Side-chain swaps in a nanobody designed against a Bradyrhizobium LexA family protein

The target, a LexA family protein from Bradyrhizobium, had the sequence: MSQKSGARFTEKQGHYLAFIYTYSHMFGRPPAEADMRRHFGVSPPSVHQMIVTLERNGLIRRRADTPRSIEILVRPENLPILSWLGIKPSKSL

The starting binder, a nanobody of 113 residues, had the sequence: DVQLVESGGGLVQPGGSLRLSCAASESIENIPFLAWYRQGPGEQRELVAVIAIDGIEDYADSVKGRFTISRDNAKNMVYLLMSNLRPEDTAVYYCNRLFVGPWGQGTQVTVSS

In silico complex, binder last:
Amino acid sequence: MSQKSGARFTEKQGHYLAFIYTYSHMFGRPPAEADMRRHFGVSPPSVHQMIVTLERNGLIRRRADTPRSIEILVRPENLPILSWLGIKPSKSL
Amino acid sequence: DVQLVESGGGLVQPGGSLRLSCAASESIENIPFLAWYRQGPGEQRELVAVIAIDGIEDYADSVKGRFTISRDNAKNMVYLLMSNLRPEDTAVYYCNRLFVGPWGQGTQVTVSS
């Protein structure tokens, strides 16, 4: 279920958004879909469908023909469990 | 699906040390982030430490300088070395990929005289 104070997303969507942001912050570039497949342990179609859904819901922007082009459109304070990674705390999931 | 099983918890006196282990059912060498979490009595689960695939570590302020996370890709193991333990560190400790559930059983650490 999405947060009350901002962008609406499910818990699973929130985990993907938090991963994308953390990866980008720590490595200086967005993750590829393969990085997400390996991290979440899910099939390639499942990761792709999640990315399409995040884009459709206005939570990310990307260029479909360009790997590692994902941009988070959600404010960092609305993402779960990021406070001590150099990002302001968000409300709990 | 990768399963991660925690062990090594126990009862320890304040100021003591303990090493937690986390055994993975499959290779962890390509997993970008592995983490330890903990949940104390009546508290929300909190992120304690994270280790990235390239070896970068980060820690919650409450444990920085006292805890060390490590990963051994050859053995499919993640470790948490806890030193100078305090009663506040009493919690069930969980190992997982960062931002991934569901959670395992965890391993209980109790710091008490």

The site on the target was largely helical, comprising a stretch from His15 to Phe27 rich in aromatic side chains, a more polar stretch from Asp35 to Gly41, and Pro80, Ile81 and Trp84. Residues are numbered sequentially along each chain, without an antibody numbering scheme. All structures and binding effects described here were computed, and none was measured. Each trial made one or more swaps in the template, the best binder design up to that point.

The first trial changed Asp54 to Asn in CDR2, where the aspartate lay against target Phe27. With Asn54 in place, the binder was predicted to outbind the template. The contact with Phe27 was unchanged, but a neutral amide may sit more easily than a carboxylate beside an aromatic ring. The swap was carried forward.

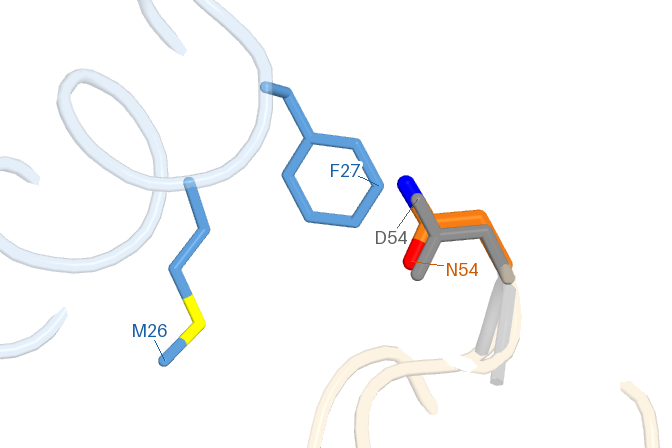
Asp54 to Asn near target Met26 and Phe27, with the old side chain gray, the new one orange and target residues blue. Dashes in these pictures mark polar contacts in a single prediction; the description keeps to bonds found in a majority of the models.

Trial 2 changed Asn30 to Trp in CDR1 and Asp58 to Lys in CDR2. The asparagine had grazed target Arg38, and the aspartate had rested on target Leu85. The variant's computed affinity improved over the template. Trp30 remained marginal, whereas Lys58 met target Met26, whose nonpolar side chain may suit the lysine's long hydrocarbon stem. Neither swap could be credited separately, and both were kept.

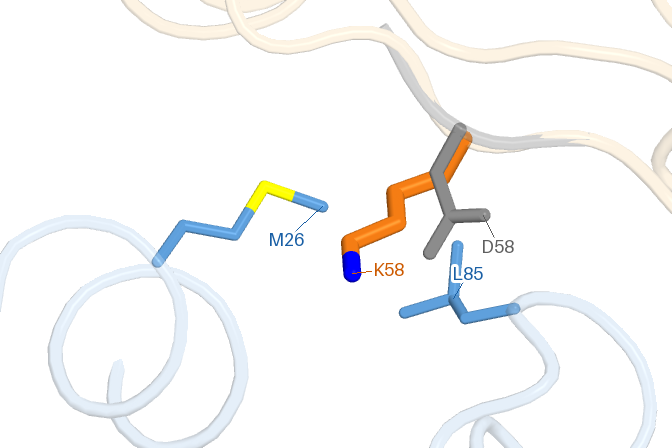
Asp58 to Lys, with target Met26 and Leu85.

Trial 3 paired Phe33 to Leu in CDR1 with Gly101 to Thr in CDR3. The phenylalanine had touched target Phe19, Thr22, Tyr23, Met26, Phe27 and His39; the glycine had no stable partner. Versus the template, this variant was predicted to be the stronger binder. Leu33 retained all but His39, and Thr101 brushed target His15. Binder Val50, Ala52 and Leu98 gained contacts with target Met26, Phe27 and Thr22, respectively. The smaller leucine perhaps let its neighbors settle closer, although its effect was not isolated. Both swaps entered the template.

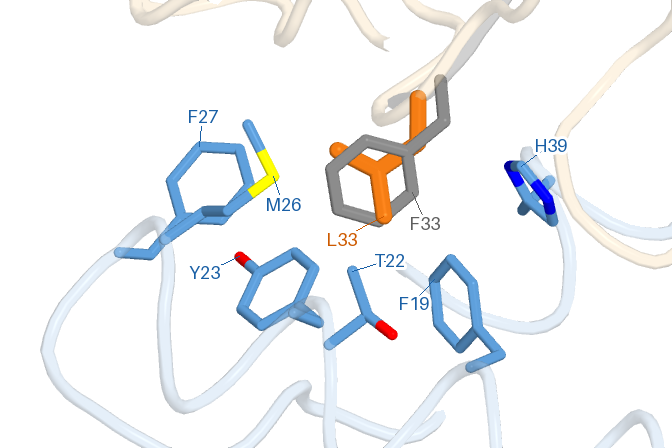
Phe33 to Leu among target Phe19, Thr22, Tyr23, Met26, Phe27 and His39.

Trial 4 changed Ile31 to Pro in CDR1, where the isoleucine only skimmed target His39. With Pro31, the modelled binder underperformed the template. The proline lightly touched target Arg38 and His39, while binder Glu29 gained a salt bridge to target Arg37 and contact with Arg38. These gains did not explain the result; a second proline directly before Pro32 may have strained the loop.

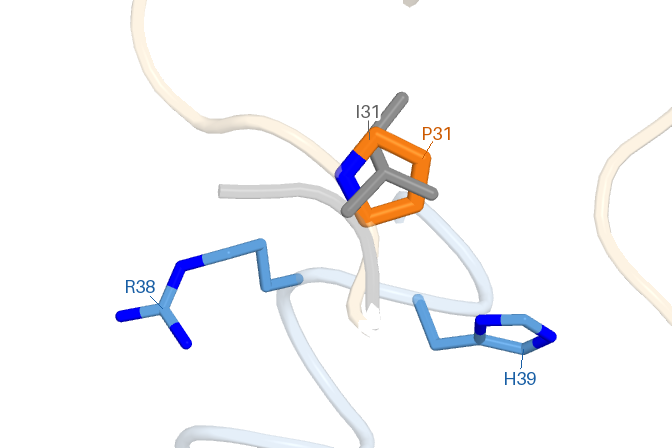
Ile31 to Pro, with target Arg38 and His39.

Trial 5 combined Ile56 to Leu in CDR2 with Leu98 to Trp in CDR3. The isoleucine had lain against target Met26, while the leucine had touched target Thr22 and hydrogen-bonded through its backbone to target His39. Computed affinity declined sharply relative to the template. Both positions kept their contacts, and Trp98 added a hydrogen bond to Thr22, but binder Leu33 lost Met26 and binder Phe99 lost target Phe19. The bulky indole may have displaced its neighbors.

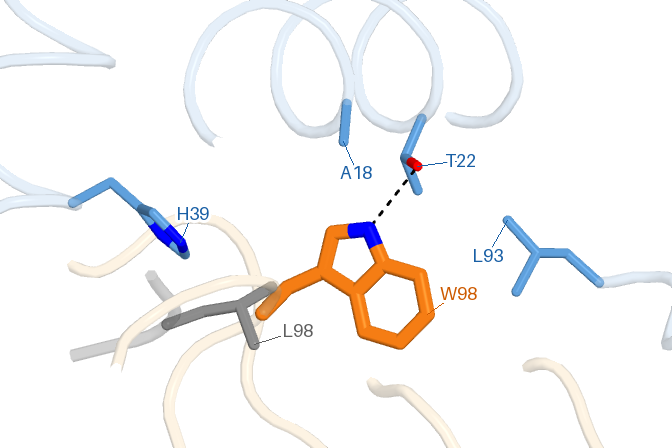
Leu98 to Trp, with target Ala18, Thr22, His39 and Leu93.

Trial 6 changed Tyr59 to Trp in CDR2, where the tyrosine made only glancing contact with target Trp84. The variant was predicted to bind about as well as the template, which was retained. The larger ring engaged Trp84 no more closely, suggesting a peripheral position.

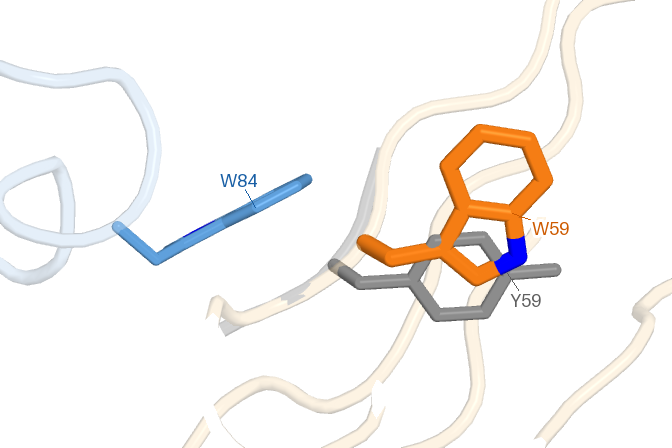
Tyr59 to Trp, with target Trp84.

Trial 7 changed Pro32 to His in CDR1 and Leu98 to Lys. The proline had nestled against target Phe19, Tyr23 and His39, and the leucine had engaged target Thr22 and His39. With both swaps, the binder was predicted to fall far short of the template. No reliable binding arrangement emerged, so new contacts could not be assigned. Either polar replacement might have disrupted this largely nonpolar surface.

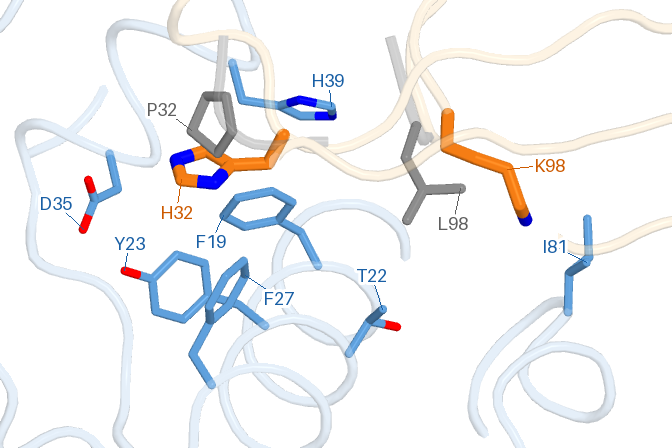
Pro32 to His and Leu98 to Lys, with target residues including Phe19, Thr22, Tyr23 and His39.

Trial 8 changed Phe99 to Gln in CDR3. The phenylalanine had covered target His15, Ala18, Phe19 and Ile81, with a backbone hydrogen bond to His15. Computed affinity dropped far below that of the template. Gln99 touched only His15 and lacked the hydrogen bond. Binder Leu98 reached Phe19, but its backbone bond to target His39 gave way to one from binder Arg97. A flexible amide was probably a poor substitute for a broad hydrophobic ring.

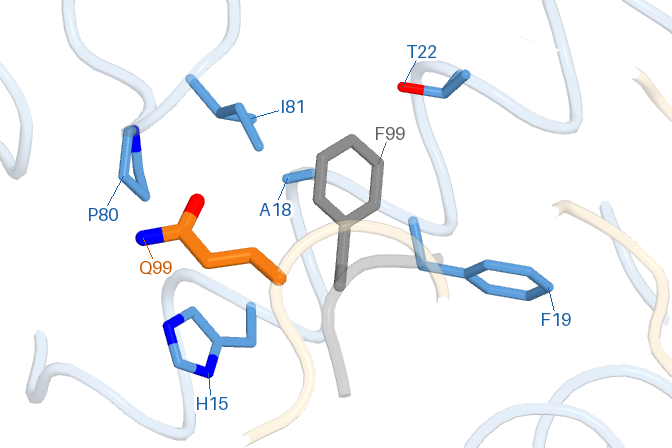
Phe99 to Gln, with target residues including His15, Ala18, Phe19 and Ile81.

Trial 9 combined Pro32 to Ile with Phe99 to Leu. The proline had met target Phe19, Tyr23 and His39, and the phenylalanine had spanned target His15, Ala18, Phe19 and Ile81. Versus the template, the variant was the weaker binder in prediction. Ile32 kept Tyr23 but exchanged its other partners for target Phe27 and Asp35, and Leu99 no longer reached Ile81. Binder Leu33 also lost target Thr22, and binder Arg97 loosened against His39. Hydrophobicity apparently did not suffice without the right shape, though either swap could have been responsible.

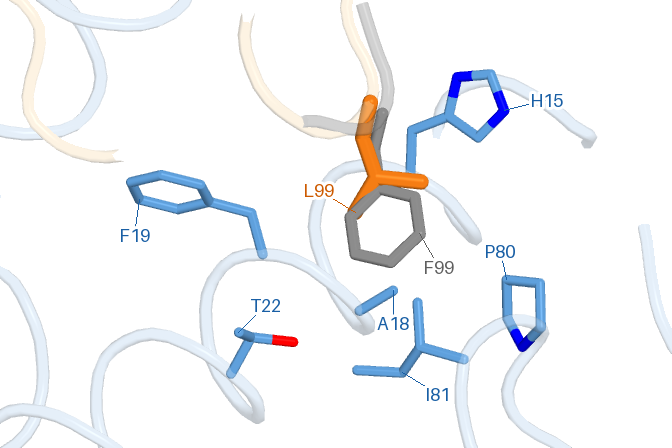
Phe99 to Leu, with target residues including His15, Ala18, Phe19 and Ile81.

Trial 10 changed Tyr59 to Ala, removing the ring that grazed target Trp84. With Ala59, the modelled binder roughly matched the template, which stayed unchanged. The alanine had no lasting target contact, and binder Lys58 lost target Met26. Neither contact seemed to contribute much.

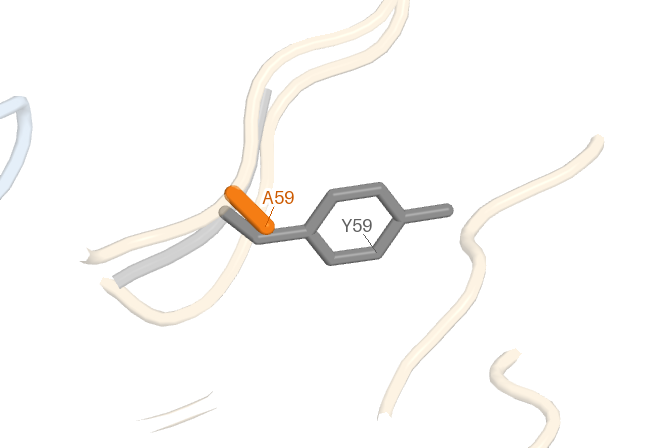
Tyr59 to Ala, with no target residue close enough to be drawn.

Trial 11 made Ile56 to Leu alone, at the position resting on target Met26. Computed affinity was on par with the template, and the swap was not adopted. Leu56 kept that contact, although binder Lys58 lost its own with Met26. Either isomer apparently served, which implicated Trp98, alone or in combination, in the decline of trial 5.

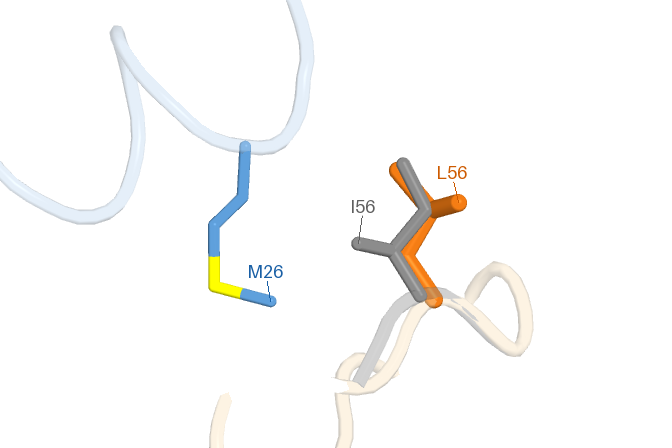
Ile56 to Leu, with target Met26.

Trial 12 paired Tyr59 to Gly with Leu98 to Tyr. The original tyrosine had brushed target Trp84, and the leucine had engaged target Thr22 and His39. The variant was predicted to be about as good a binder as the template, and did not replace it. Gly59 stayed marginal, while binder Ala60 gained Trp84. Tyr98 kept the leucine's contacts, added target Ala18 and Phe19, and hydrogen-bonded to Thr22. However, binder Leu33 and Lys58 lost target Met26, and binder Phe99 lost Phe19, so gains and losses may have cancelled.

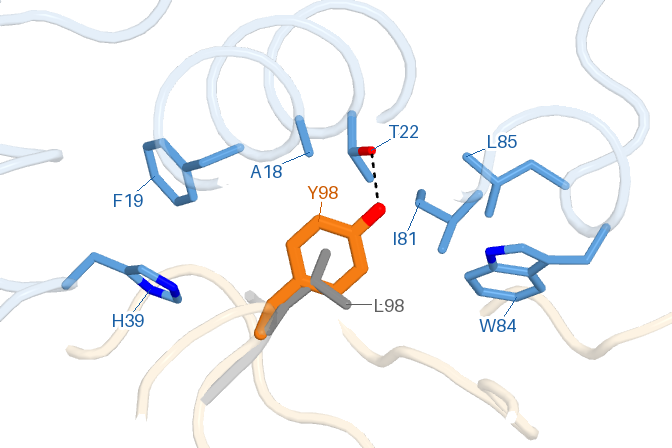
Leu98 to Tyr, with target residues including Ala18, Phe19, Thr22 and His39.

Trial 13 returned Asn54 to Asp, beside target Phe27, and changed Leu98 to Phe, beside target Thr22 and His39. With this pair, the binder was predicted to underperform the template by a wide margin. Both positions kept their partners, and Phe98 gained target Phe19 as binder Phe99 lost it. Undoing the first trial's gain probably contributed. Phe98 may also have crowded its neighbor without tyrosine's compensating hydrogen bond, although such a bond had not rescued the Trp98 variant.

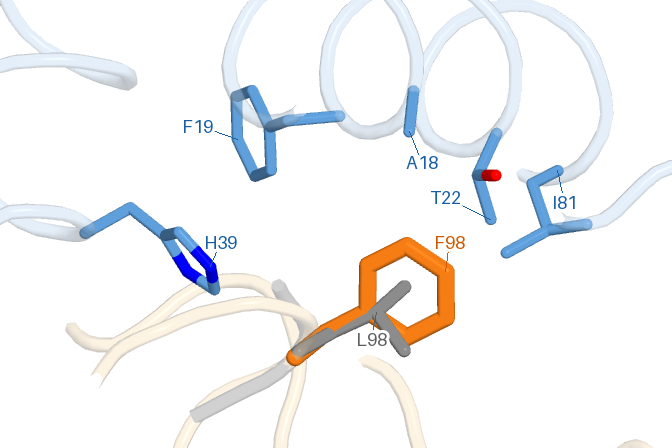
Leu98 to Phe, with target Ala18, Phe19, Thr22, His39 and Ile81.

Trial 14 changed Arg97 to Tyr in CDR3. The arginine had lain against target His39 and hydrogen-bonded to its backbone. Computed affinity declined relative to the template. Tyr97 still touched His39 but made no hydrogen bond, a plausible source of the loss.

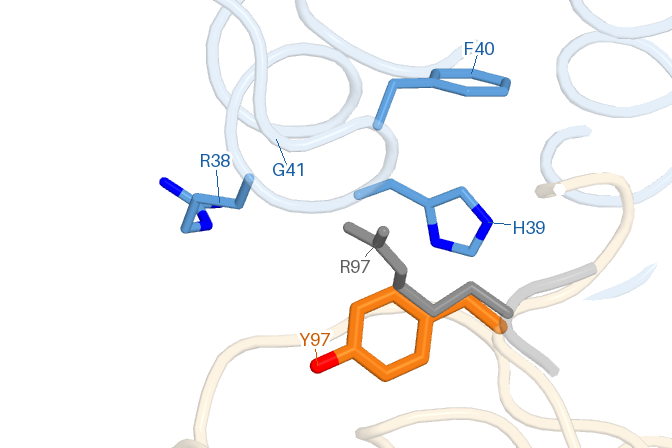
Arg97 to Tyr, with target Arg38, His39, Phe40 and Gly41.

Trial 15 combined Pro32 to Leu with Tyr59 to Lys. The proline had fitted against target Phe19, Tyr23 and His39, while the tyrosine had skimmed target Trp84. Versus the template, the variant was expected to bind more weakly. Lys59 remained peripheral. Leu32 kept Tyr23 but traded Phe19 and His39 for the charged target residues Asp35 and Arg38, and binder Leu33 lost target Thr22. Given the earlier tolerance at position 59, losing the compact proline was the likelier cause.

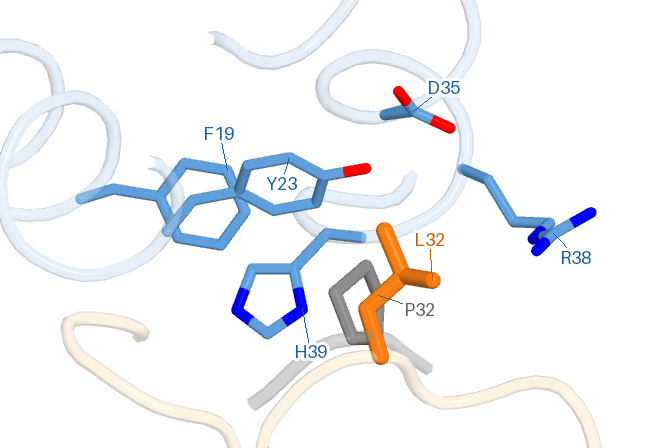
Pro32 to Leu, with target Phe19, Tyr23, Asp35, Arg38 and His39.

Trial 16 changed Leu33 to Ile and Arg97 to His. The leucine had touched target Phe19, Thr22, Tyr23, Met26 and Phe27, and the arginine had bonded to the backbone of target His39. With both in place, the modelled binder underperformed the template. Ile33 lost Thr22, perhaps because it branches closer to the backbone. His97 preserved the hydrogen bond, though possibly with poorer geometry. The two effects could not be separated.

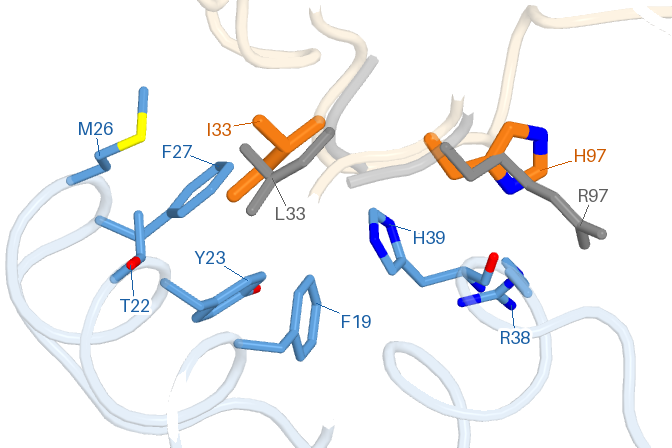
Leu33 to Ile and Arg97 to His, with target residues including Phe19, Thr22, Tyr23 and His39.

Trial 17 paired Leu98 to Phe with Phe99 to Gly, replacing the residues that engaged target Thr22 and His39, and target His15, Ala18, Phe19 and Ile81, respectively. Computed affinity fell steeply relative to the template. The binder shifted on the target. Phe98 took over Ala18 and Phe19 but lost the backbone bond to His39, and Gly99 kept only its backbone bond to His15. A ring placed one position earlier apparently could not replace Phe99.

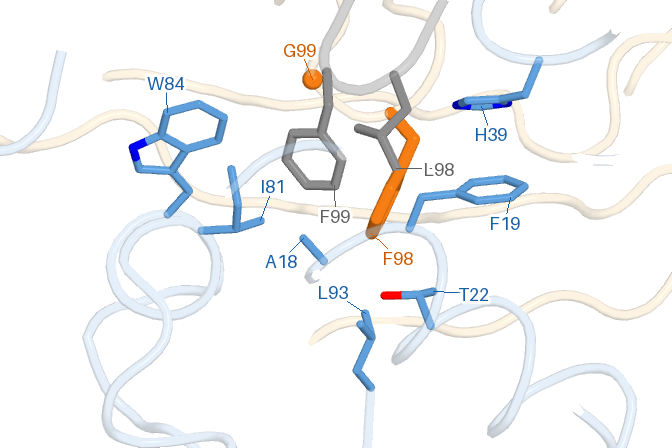
Leu98 to Phe and Phe99 to Gly, with target residues including Ala18, Phe19, Thr22, His39 and Ile81.

Trial 18 changed Ile53 to Gly in CDR2, where the isoleucine leaned on target Phe27. The variant was predicted to bind about as well as the template, and was not kept. Gly53 hardly reached Phe27, and binder Leu33 lost target Met26. In possible compensation, binder Pro32 met Phe27 and binder Asn54 hydrogen-bonded to the backbone of Met26.

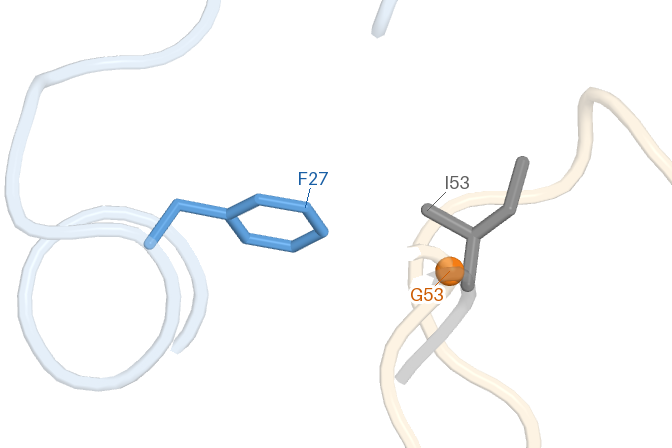
Ile53 to Gly, with target Phe27.

Trial 19 combined Ile53 to Glu, beside target Phe27, with Tyr59 to Lys, at the fringe of target Trp84. With these swaps, the modelled binder roughly matched the template. Lys59 stayed marginal. Glu53 kept Phe27 and formed a salt bridge with target Arg38, to which binder Trp30 also gained a backbone hydrogen bond. The cost of shedding water may have offset these polar gains.

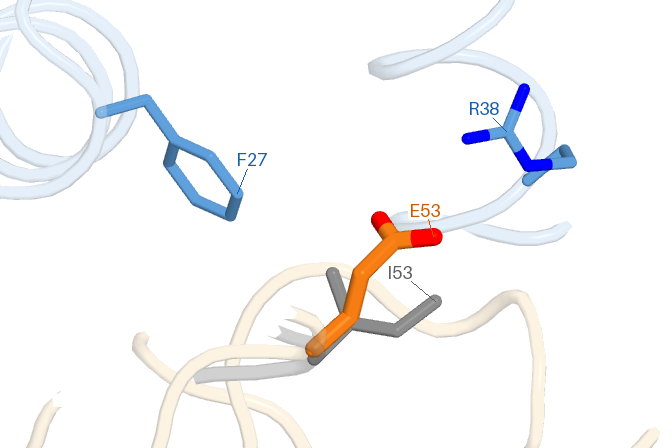
Ile53 to Glu, with target Phe27 and Arg38.

The best design was therefore the template from trial 3, carrying Asn30 to Trp, Phe33 to Leu, Asp54 to Asn, Asp58 to Lys and Gly101 to Thr. Its interface was modelled with confidence, and it was predicted to bind far better than the starting nanobody.

Its sequence was: DVQLVESGGGLVQPGGSLRLSCAASESIEWIPLLAWYRQGPGEQRELVAVIAINGIEKYADSVKGRFTISRDNAKNMVYLLMSNLRPEDTAVYYCNRLFVTPWGQGTQVTVSS

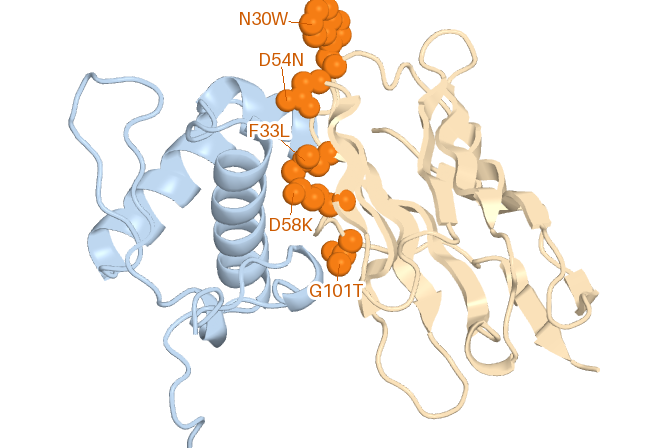
The final complex, with the target pale blue, the binder pale orange and side chains differing from the start as orange spheres.

For this target, the predictions favored closely fitting nonpolar side chains supported by hydrogen bonds involving the backbone. In the binder's CDR3, they favored the ring of Phe99 over target His15, Ala18, Phe19 and Ile81, with Arg97 and a moderately sized Leu98 holding target His39. In CDR1, they favored compact Pro32 and Leu33 against the target helix bearing Phe19 and Tyr23. In CDR2, neutral Asn54 was preferred to aspartate beside target Phe27, while positions 53, 56 and 59 tolerated change.

The predictions argued against proline at binder position 31, tyrosine at 97, and smaller or polar residues at 99. Variants that replaced Pro32 or put Trp, Phe or Lys at 98 also fared poorly, though always with a second swap present. New salt bridges to target Arg37 or Arg38 brought no net predicted gain in the variants that formed them.